# Mutating a minibinder against a plant SHSP domain

The target was an SHSP domain-containing protein from Mesangiospermae: MSSHNGCMISGVMKNAYGPVTAAKTIYEDEEGYLIIISLPFVDLQRVKVSWRNTLTHGIIKVSGVSLSRMPFIKRHDRTFQLTDPASEHCPPGEFVREIPLSTRIPEDANIKAYYDGPGSVLEILVPKLREGPEEHERNCC

The starting binder had 65 residues: SILEKLLKRYILLEIGPIQYDEDGNPYFIVILYDEEEDQIKYFYFSEKGRVLKVEFYVKKESENQ

Here is the predicted structure of the unmutated complex.
């Protein structure tokens, strides 16, 4: 559990509040994981993905820079002014998010990441270590 | 070795010099190009040839495939 940028990461903690950066959703199938991370306002030229293993599981790390909001925007033929430069989510500045997975990542894994502009999400595809080929189950035909 | 397997899939751009992490452990970085994804990846190797970490910068444009 970490509290960075004045943000408390909630789980079972009550009264957790503060800005949220890089909220994640993890999906999986037999071959791997799909991690979907909310990154609106991110500077796409500075989004970095890395991974490493502990003894028991892999860890995906995402880092980057969240951009400042525009002070004025035009929508619906009107010009709106930013009322609060302090942001409730994705506050401007550097961020780091570590995402532990339930299994180790193969050392030769080809991890892929794609940013979807319209959805403002980063998608990360992470292969699983083949369950059982070296232990008990050989393949997943 | 792991590096030999990776070189069958990636194009080698650079093998960096030995460096030391904050705990004094030696490592070196191998920069590889993934032609299929059009992506440069940085593989951190221990002196014994184990992969310690891999990192890359995210490409903005959706590629087709």
């Amino acid at each position: 559990m970490s509290s960075h940028n004045g943000c408390m990461i909630s789980g079972v903690m009550k009264n957790a509040y503060g800005p949220v950066t890089a909220a994640k959703t993890i999906y999986e199938d037999e071959e791997g994981y799909l991690i979907i991370i909310s990154l609106p306002f991110v500077d796409l030229q500075r989004v970095k993905v890395s991974w490493r293993n502990t003894l028991t599981h892999g860890i995906i790390k995402v880092s980057g820079v969240s951009l400042s909001r525009m002070p004025f925007i035009k929508r619906h033929d009107r010009t709106f002014q930013l009322t609060d430069p302090a942001s409730e989510h994705c506050p401007p500045g550097e961020f780091v998010r570590e995402i532990p997975l339930s299994t180790r990542i193969p050392e030769d894994a080809n991890i892929k990441a794609y940013y979807d502009g319209p959805g403002s999400v980063l998608e990360i595809l992470v292969p699983k270590l083949r369950e059982g080929p070296e232990e008990h189950e050989r393949n997943c035909c | 070795s792991i590096l030999e397997k990776l070189l069958k899939r990636y194009i080698l751009l650079e093998i960096g010099p030995i460096q030391y992490d904050e705990d004094g452990n030696p490592y070196f970085i191998v920069i590889l190009y993934d032609e299929e994804e059009d992506q440069i990846k940085y593989f951190y190797f221990s002196e014994k040839g184990r992969v310690l970490k891999v990192e890359f910068y995210v490409k903005k444009e959706s590629e087709n495939q």

The site comprised target residues L44–R52 and the stretch from R104 to L122. Binder residues V54, F56 and V58 paired through their backbones with target W51, V49 and V47, while the binder's first helix lay against target E107 and D108. All structures and effects on binding here were computed, not measured.

## 1. K53L and E61R

All told, the K53L/E61R variant was predicted to bind more strongly, and it became the parent sequence. L53 touched target S50 as the lysine had. E61 had lacked a steady partner, whereas R61 lay against target Y114, made a backbone hydrogen bond with Y115 and formed a salt bridge with E123. That anchorage probably helped, although neither mutation was tested alone.

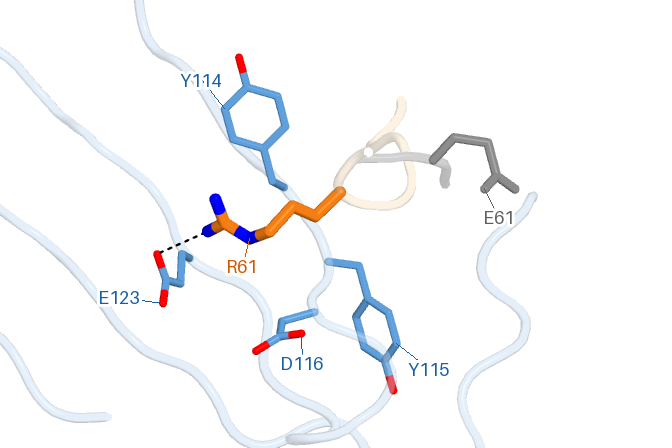
E61R near target Y114, Y115, D116 and E123, with the old binder overlaid on the new pose (old side chain gray, new orange, target blue). Throughout, dashed lines are the polar contacts of just the one model drawn; the discussion ignores those that don't recur across predictions.

## 2. R50Y and V51K

R50Y with V51K was expected to leave the binder far less able to bind. No reliable complex emerged. In the parent, both residues met target E107, R50 through a salt bridge that tyrosine cannot make. Lysine at binder position 51 evidently did not compensate.

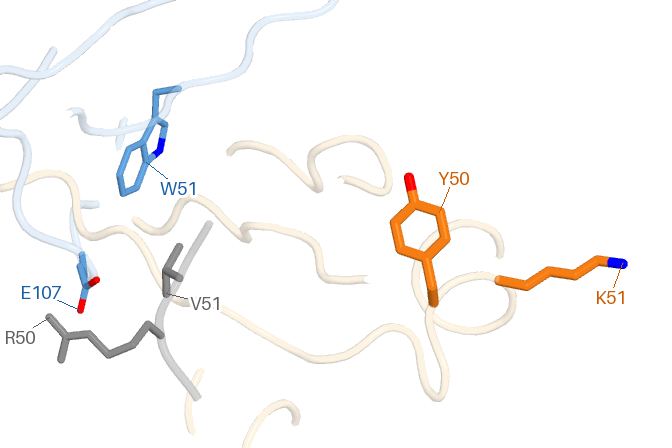
R50Y and V51K overlaid on the parent's pose, near target W51 and E107.

## 3. E37M and K48Y

E37M with K48Y was predicted to be roughly affinity-neutral, so the parent stayed. Methionine traded a salt bridge with target K112 and a hydrogen bond to Y114 for packing along K112, A113 and Y114. Binder E36 took over the salt bridge, perhaps cushioning the change. Binder position 48 had no lasting contact either way.

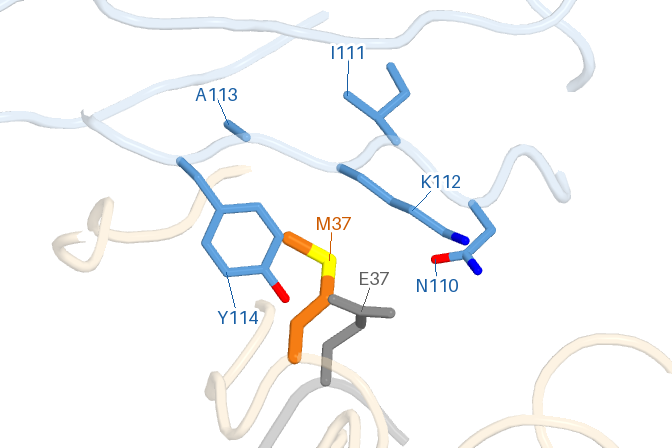
E37M beside target N110 through Y114.

## 4. V54L and K60R

The V54L/K60R variant bound more weakly in the prediction. L54 kept its backbone bond and packing with target W51, and R60 still touched target L44. Binder R50 now approached the like-charged target R104, but the contacts offered no clear explanation.

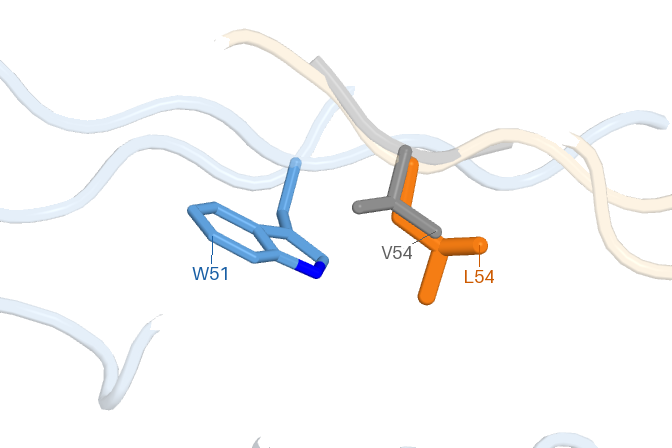
V54L beside target W51.

## 5. V51Y and L53W

V51Y with L53W left the binder less able to bind, as modelled. Y51 rested on target W51 instead of E107, while W53 stayed on target S50. Binder L6, K41 and E55 lost contacts with target D108, I111 and K48, respectively, suggesting that the added bulk shifted the interface.

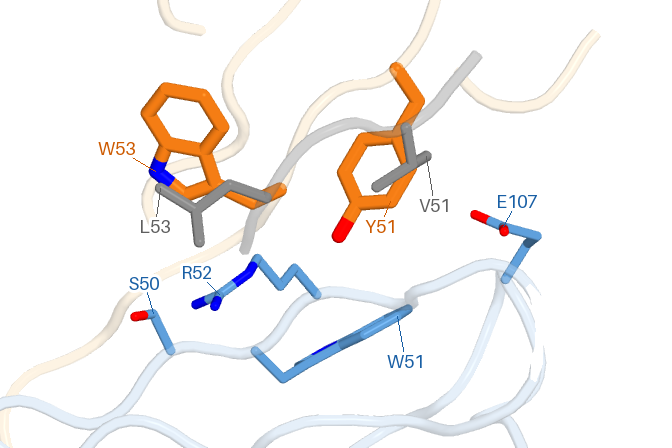
V51Y and L53W near target S50, W51, R52 and E107.

## 6. V51I and F56R

V51I with F56R was computed to be strongly affinity-reducing. The binder could not be placed with confidence. V51I was a conservative change beside target E107, but F56 had occupied a hydrophobic patch formed by target V49, I111 and A113. Burying a charge there was the likelier problem.

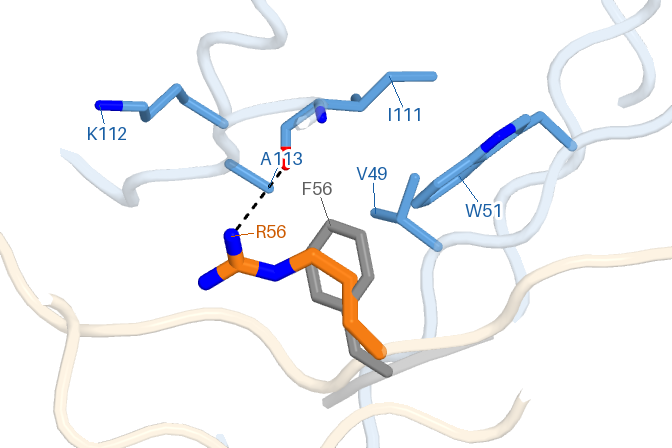
F56R near target V49, W51, I111, K112 and A113.

## 7. K41I and K60E

Overall, the K41I/K60E variant was predicted to bind about as well as the parent, which was retained. Isoleucine gave up the hydrogen bonds to target N110 and the I111 backbone, so these appeared dispensable. E60 touched target L44 just as lysine had.

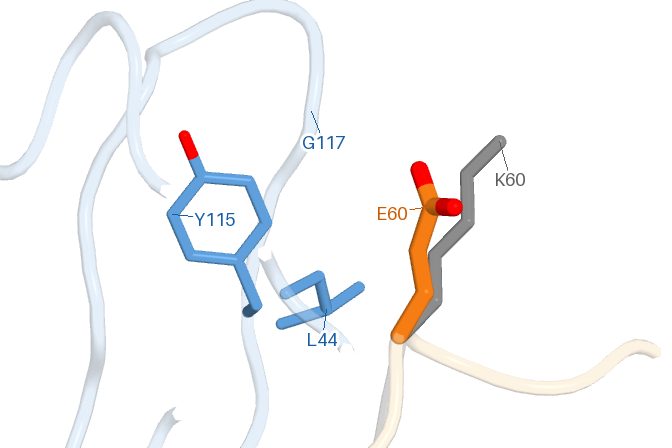
K60E near target L44, Y115 and G117.

## 8. I2V and K60E

I2V with K60E was expected to leave binding essentially unchanged, and neither was kept. The smaller V2 still reached target E107, and E60 again lay on target L44, a nonpolar contact seemingly indifferent to charge.

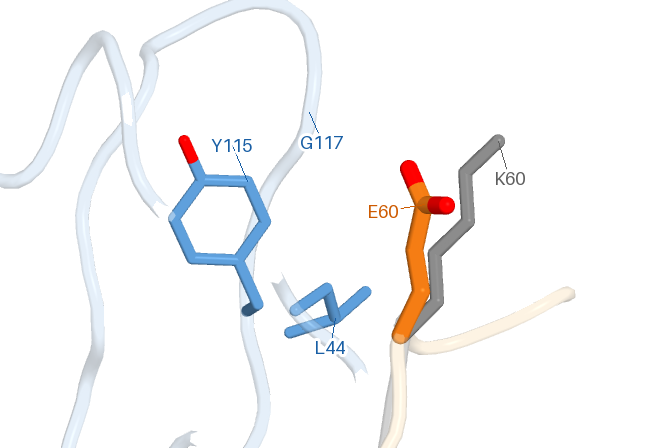
K60E with target L44, Y115 and G117.

## 9. E55L and V58I

The prediction for E55L with V58I was reduced affinity. L55 still lay against target K48 and S50 but could not form the salt bridge to K48. I58 gained contact with target L44 while losing A113 and Y114, and binder K59 lost its backbone bond to target Y115. Either the missing charge or crowding could have been responsible.

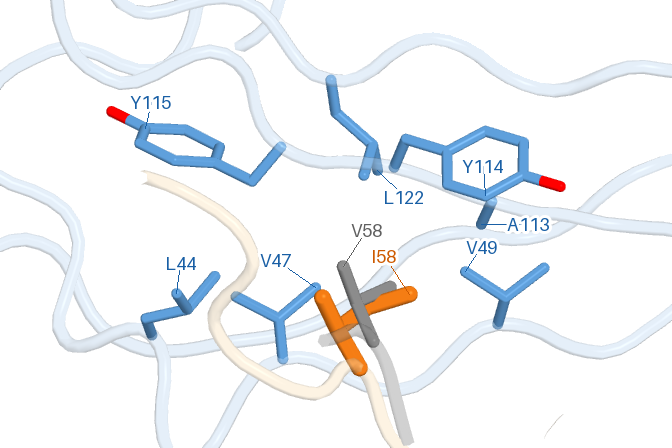
V58I among target L44, V47, V49, A113, Y114, Y115 and L122.

## 10. K60E and R61K

On balance, the K60E/R61K variant bound no differently in the model, and the parent stood. E60 stayed on target L44. K61 preserved the contacts with target Y114 and Y115 but lost the salt bridge to E123, which suggested that this bridge contributed little.

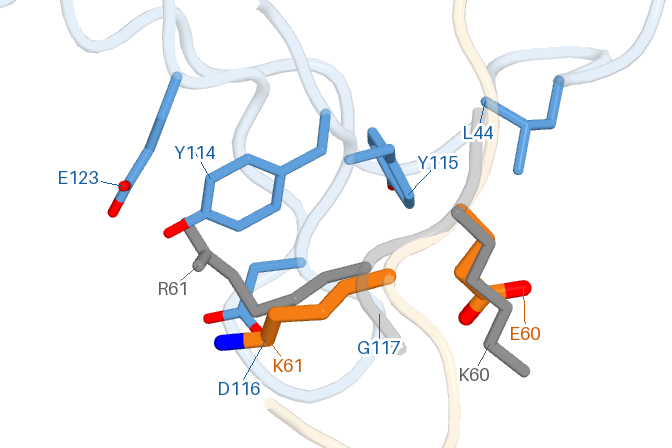
K60E and R61K near target L44, Y114, Y115, D116, G117 and E123.

## 11. E37M and F56W

E37M with F56W was predicted to leave the binder far better able to bind, and this became the parent sequence. W56 kept phenylalanine's contacts with target V49, I111 and A113, and its larger ring also reached target W51. M37 lay on target K112 and Y114, with binder E36 again supplying the salt bridge. Since the earlier E37M variant had been neutral, fuller coverage of the hydrophobic patch was the likelier cause.

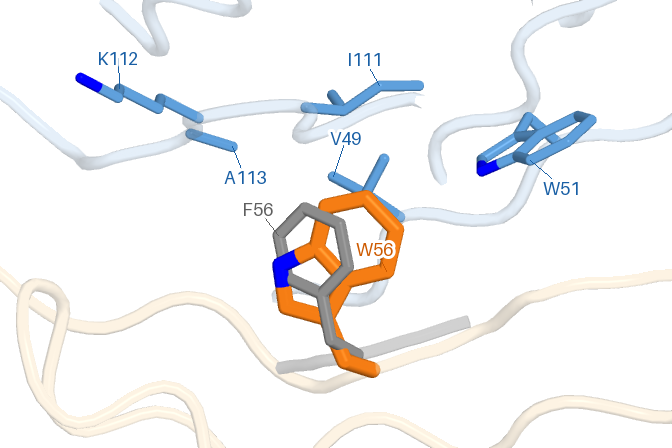
F56W among target V49, W51, I111, K112 and A113.

## 12. E35P and K60E

E35P with K60E was computed to be affinity-enhancing, and both were carried forward. K60 had only grazed the target in this parent; E60 settled against target Y115, and binder R61 gained a salt bridge with target D116. Position 35 made no steady contact before or after, though proline may have stiffened its loop. Earlier K60E variants had been neutral, so the gain could reflect the proline or the new background.

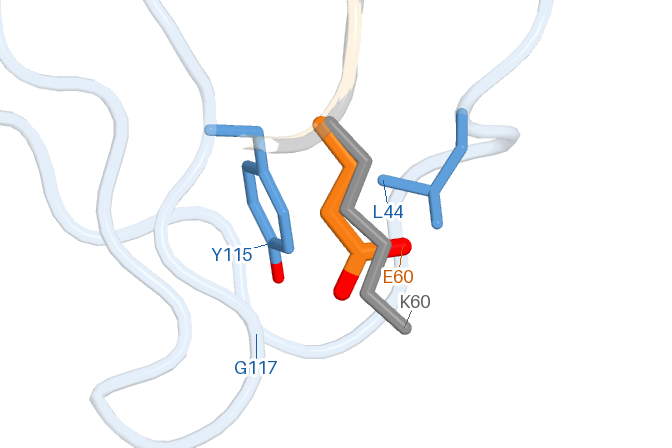
K60E beside target L44, Y115 and G117.

## 13. E36Y and V51R

The E36Y/V51R variant was predicted to bind far more weakly. It found no dependable binding position. Tyrosine could not maintain the salt bridge to target K112, and arginine put a long, charged chain where valine had fitted against target W51 and E107. Either could have been disruptive.

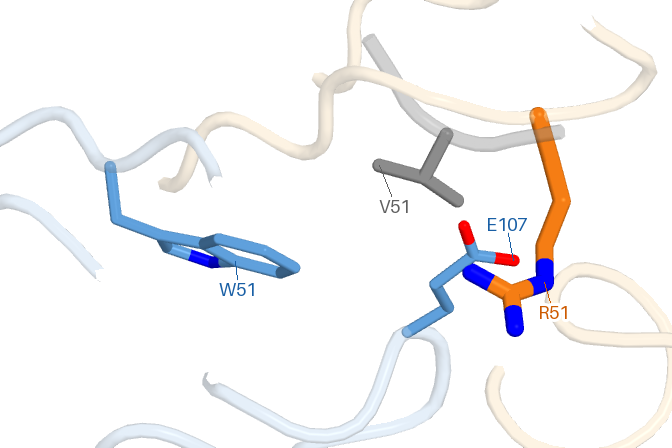
V51R overlaid on the parent's pose, near target W51 and E107.

## 14. K5R and W56F

K5R with W56F left the binder much less able to bind, according to the model. R5 turned a packing contact with target D108 into a salt bridge, ordinarily a favorable change. F56, however, no longer reached target W51, and binder V51 lost that contact too. This strengthened the case for tryptophan, though K5R could not be excluded.

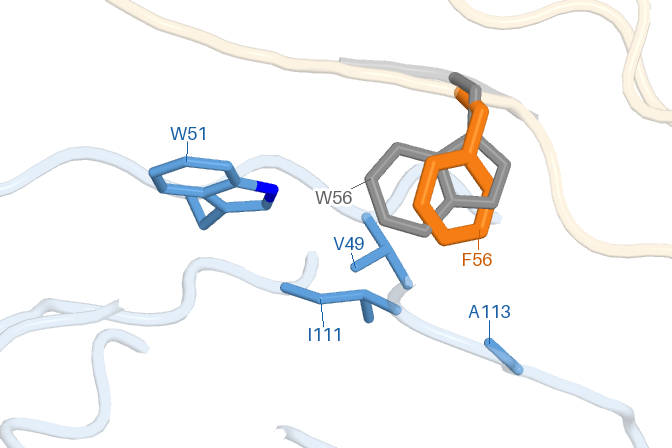
W56F among target V49, W51, I111 and A113.

## 15. L52K and E55D

L52K with E55D was predicted to reduce affinity sharply. The modelled complex was unreliable. Lysine introduced a positive charge where leucine had brushed target R52, and the shorter aspartate may have struggled to reach target K48 as glutamate had.

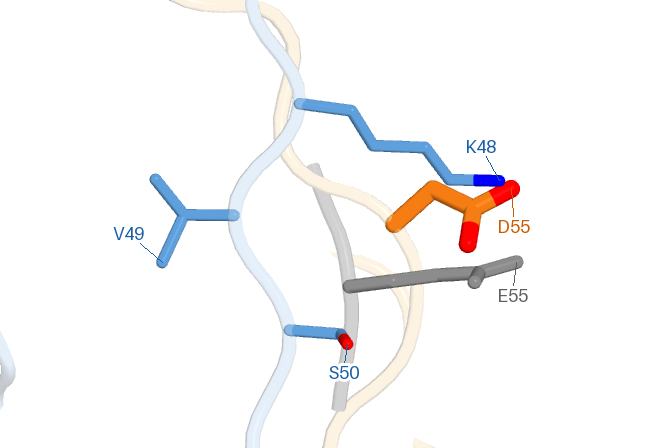
E55D overlaid on the parent's pose, near target K48, V49 and S50.

## 16. L53D and E60N

The L53D/E60N variant was expected to bind far more weakly. Its placement was uncertain. L53 had only skimmed target S50–R52, but aspartate is a poor strand former and may have unsettled the pairing. Asparagine might also have weakened the contact E60 had made with target Y115.

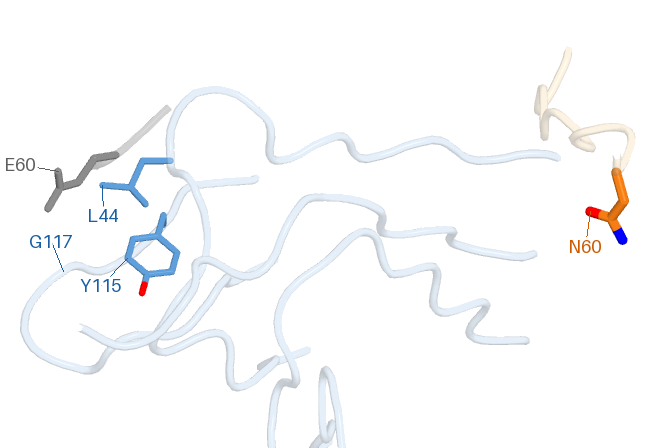
E60N overlaid on the parent's pose, near target L44, Y115 and G117.

## 17. V58D and R61N

V58D with R61N was predicted to leave the binder far less able to bind. No convincing arrangement was found. Aspartate brought charge to where valine had nestled among target V49, A113, Y114 and L122, probably a costly burial. Asparagine also lacked the charge that had paired R61 with target D116.

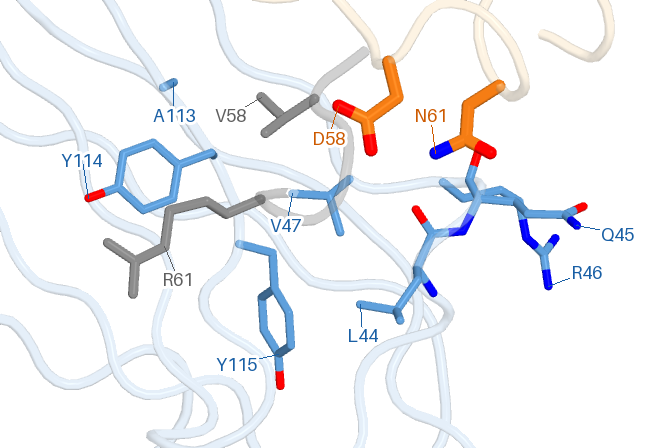
V58D and R61N overlaid on the parent's pose, near target L44–V47 and A113–Y115.

## The best design

Variant 12, carrying E35P, E37M, K53L, F56W, K60E and E61R, was the best overall. It had a confidently modelled interface and was predicted to bind far better than the start.

Its sequence was: SILEKLLKRYILLEIGPIQYDEDGNPYFIVILYDPEMDQIKYFYFSEKGRVLLVEWYVKERSENQ

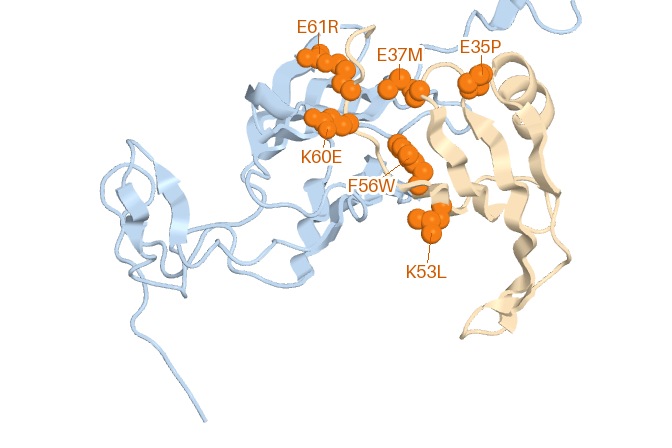
The final complex, with target pale blue, binder pale orange and side chains differing from the start as orange spheres.

## What this target wants

The predictions favored a binder strand paired with target V47–W51 and presenting hydrophobic side chains: valine at 54, tryptophan at 56 spanning target V49, W51, I111 and A113, and valine at 58 against target L122. Beyond it, they favored a long basic residue at binder position 61, lying along target Y114 with its backbone bonded to Y115.

Around this core, the favored arrangement paired binder E55, E36 and R50 with target K48, K112 and E107, respectively. Binder positions 2, 37, 41 and 60 appeared more forgiving.

Because mutations came in pairs, the cautions are inferences. The predictions argued against charge at binder positions 56 and 58, aspartate in the pairing strand, and replacing V51, which went with weaker modelled binding every time.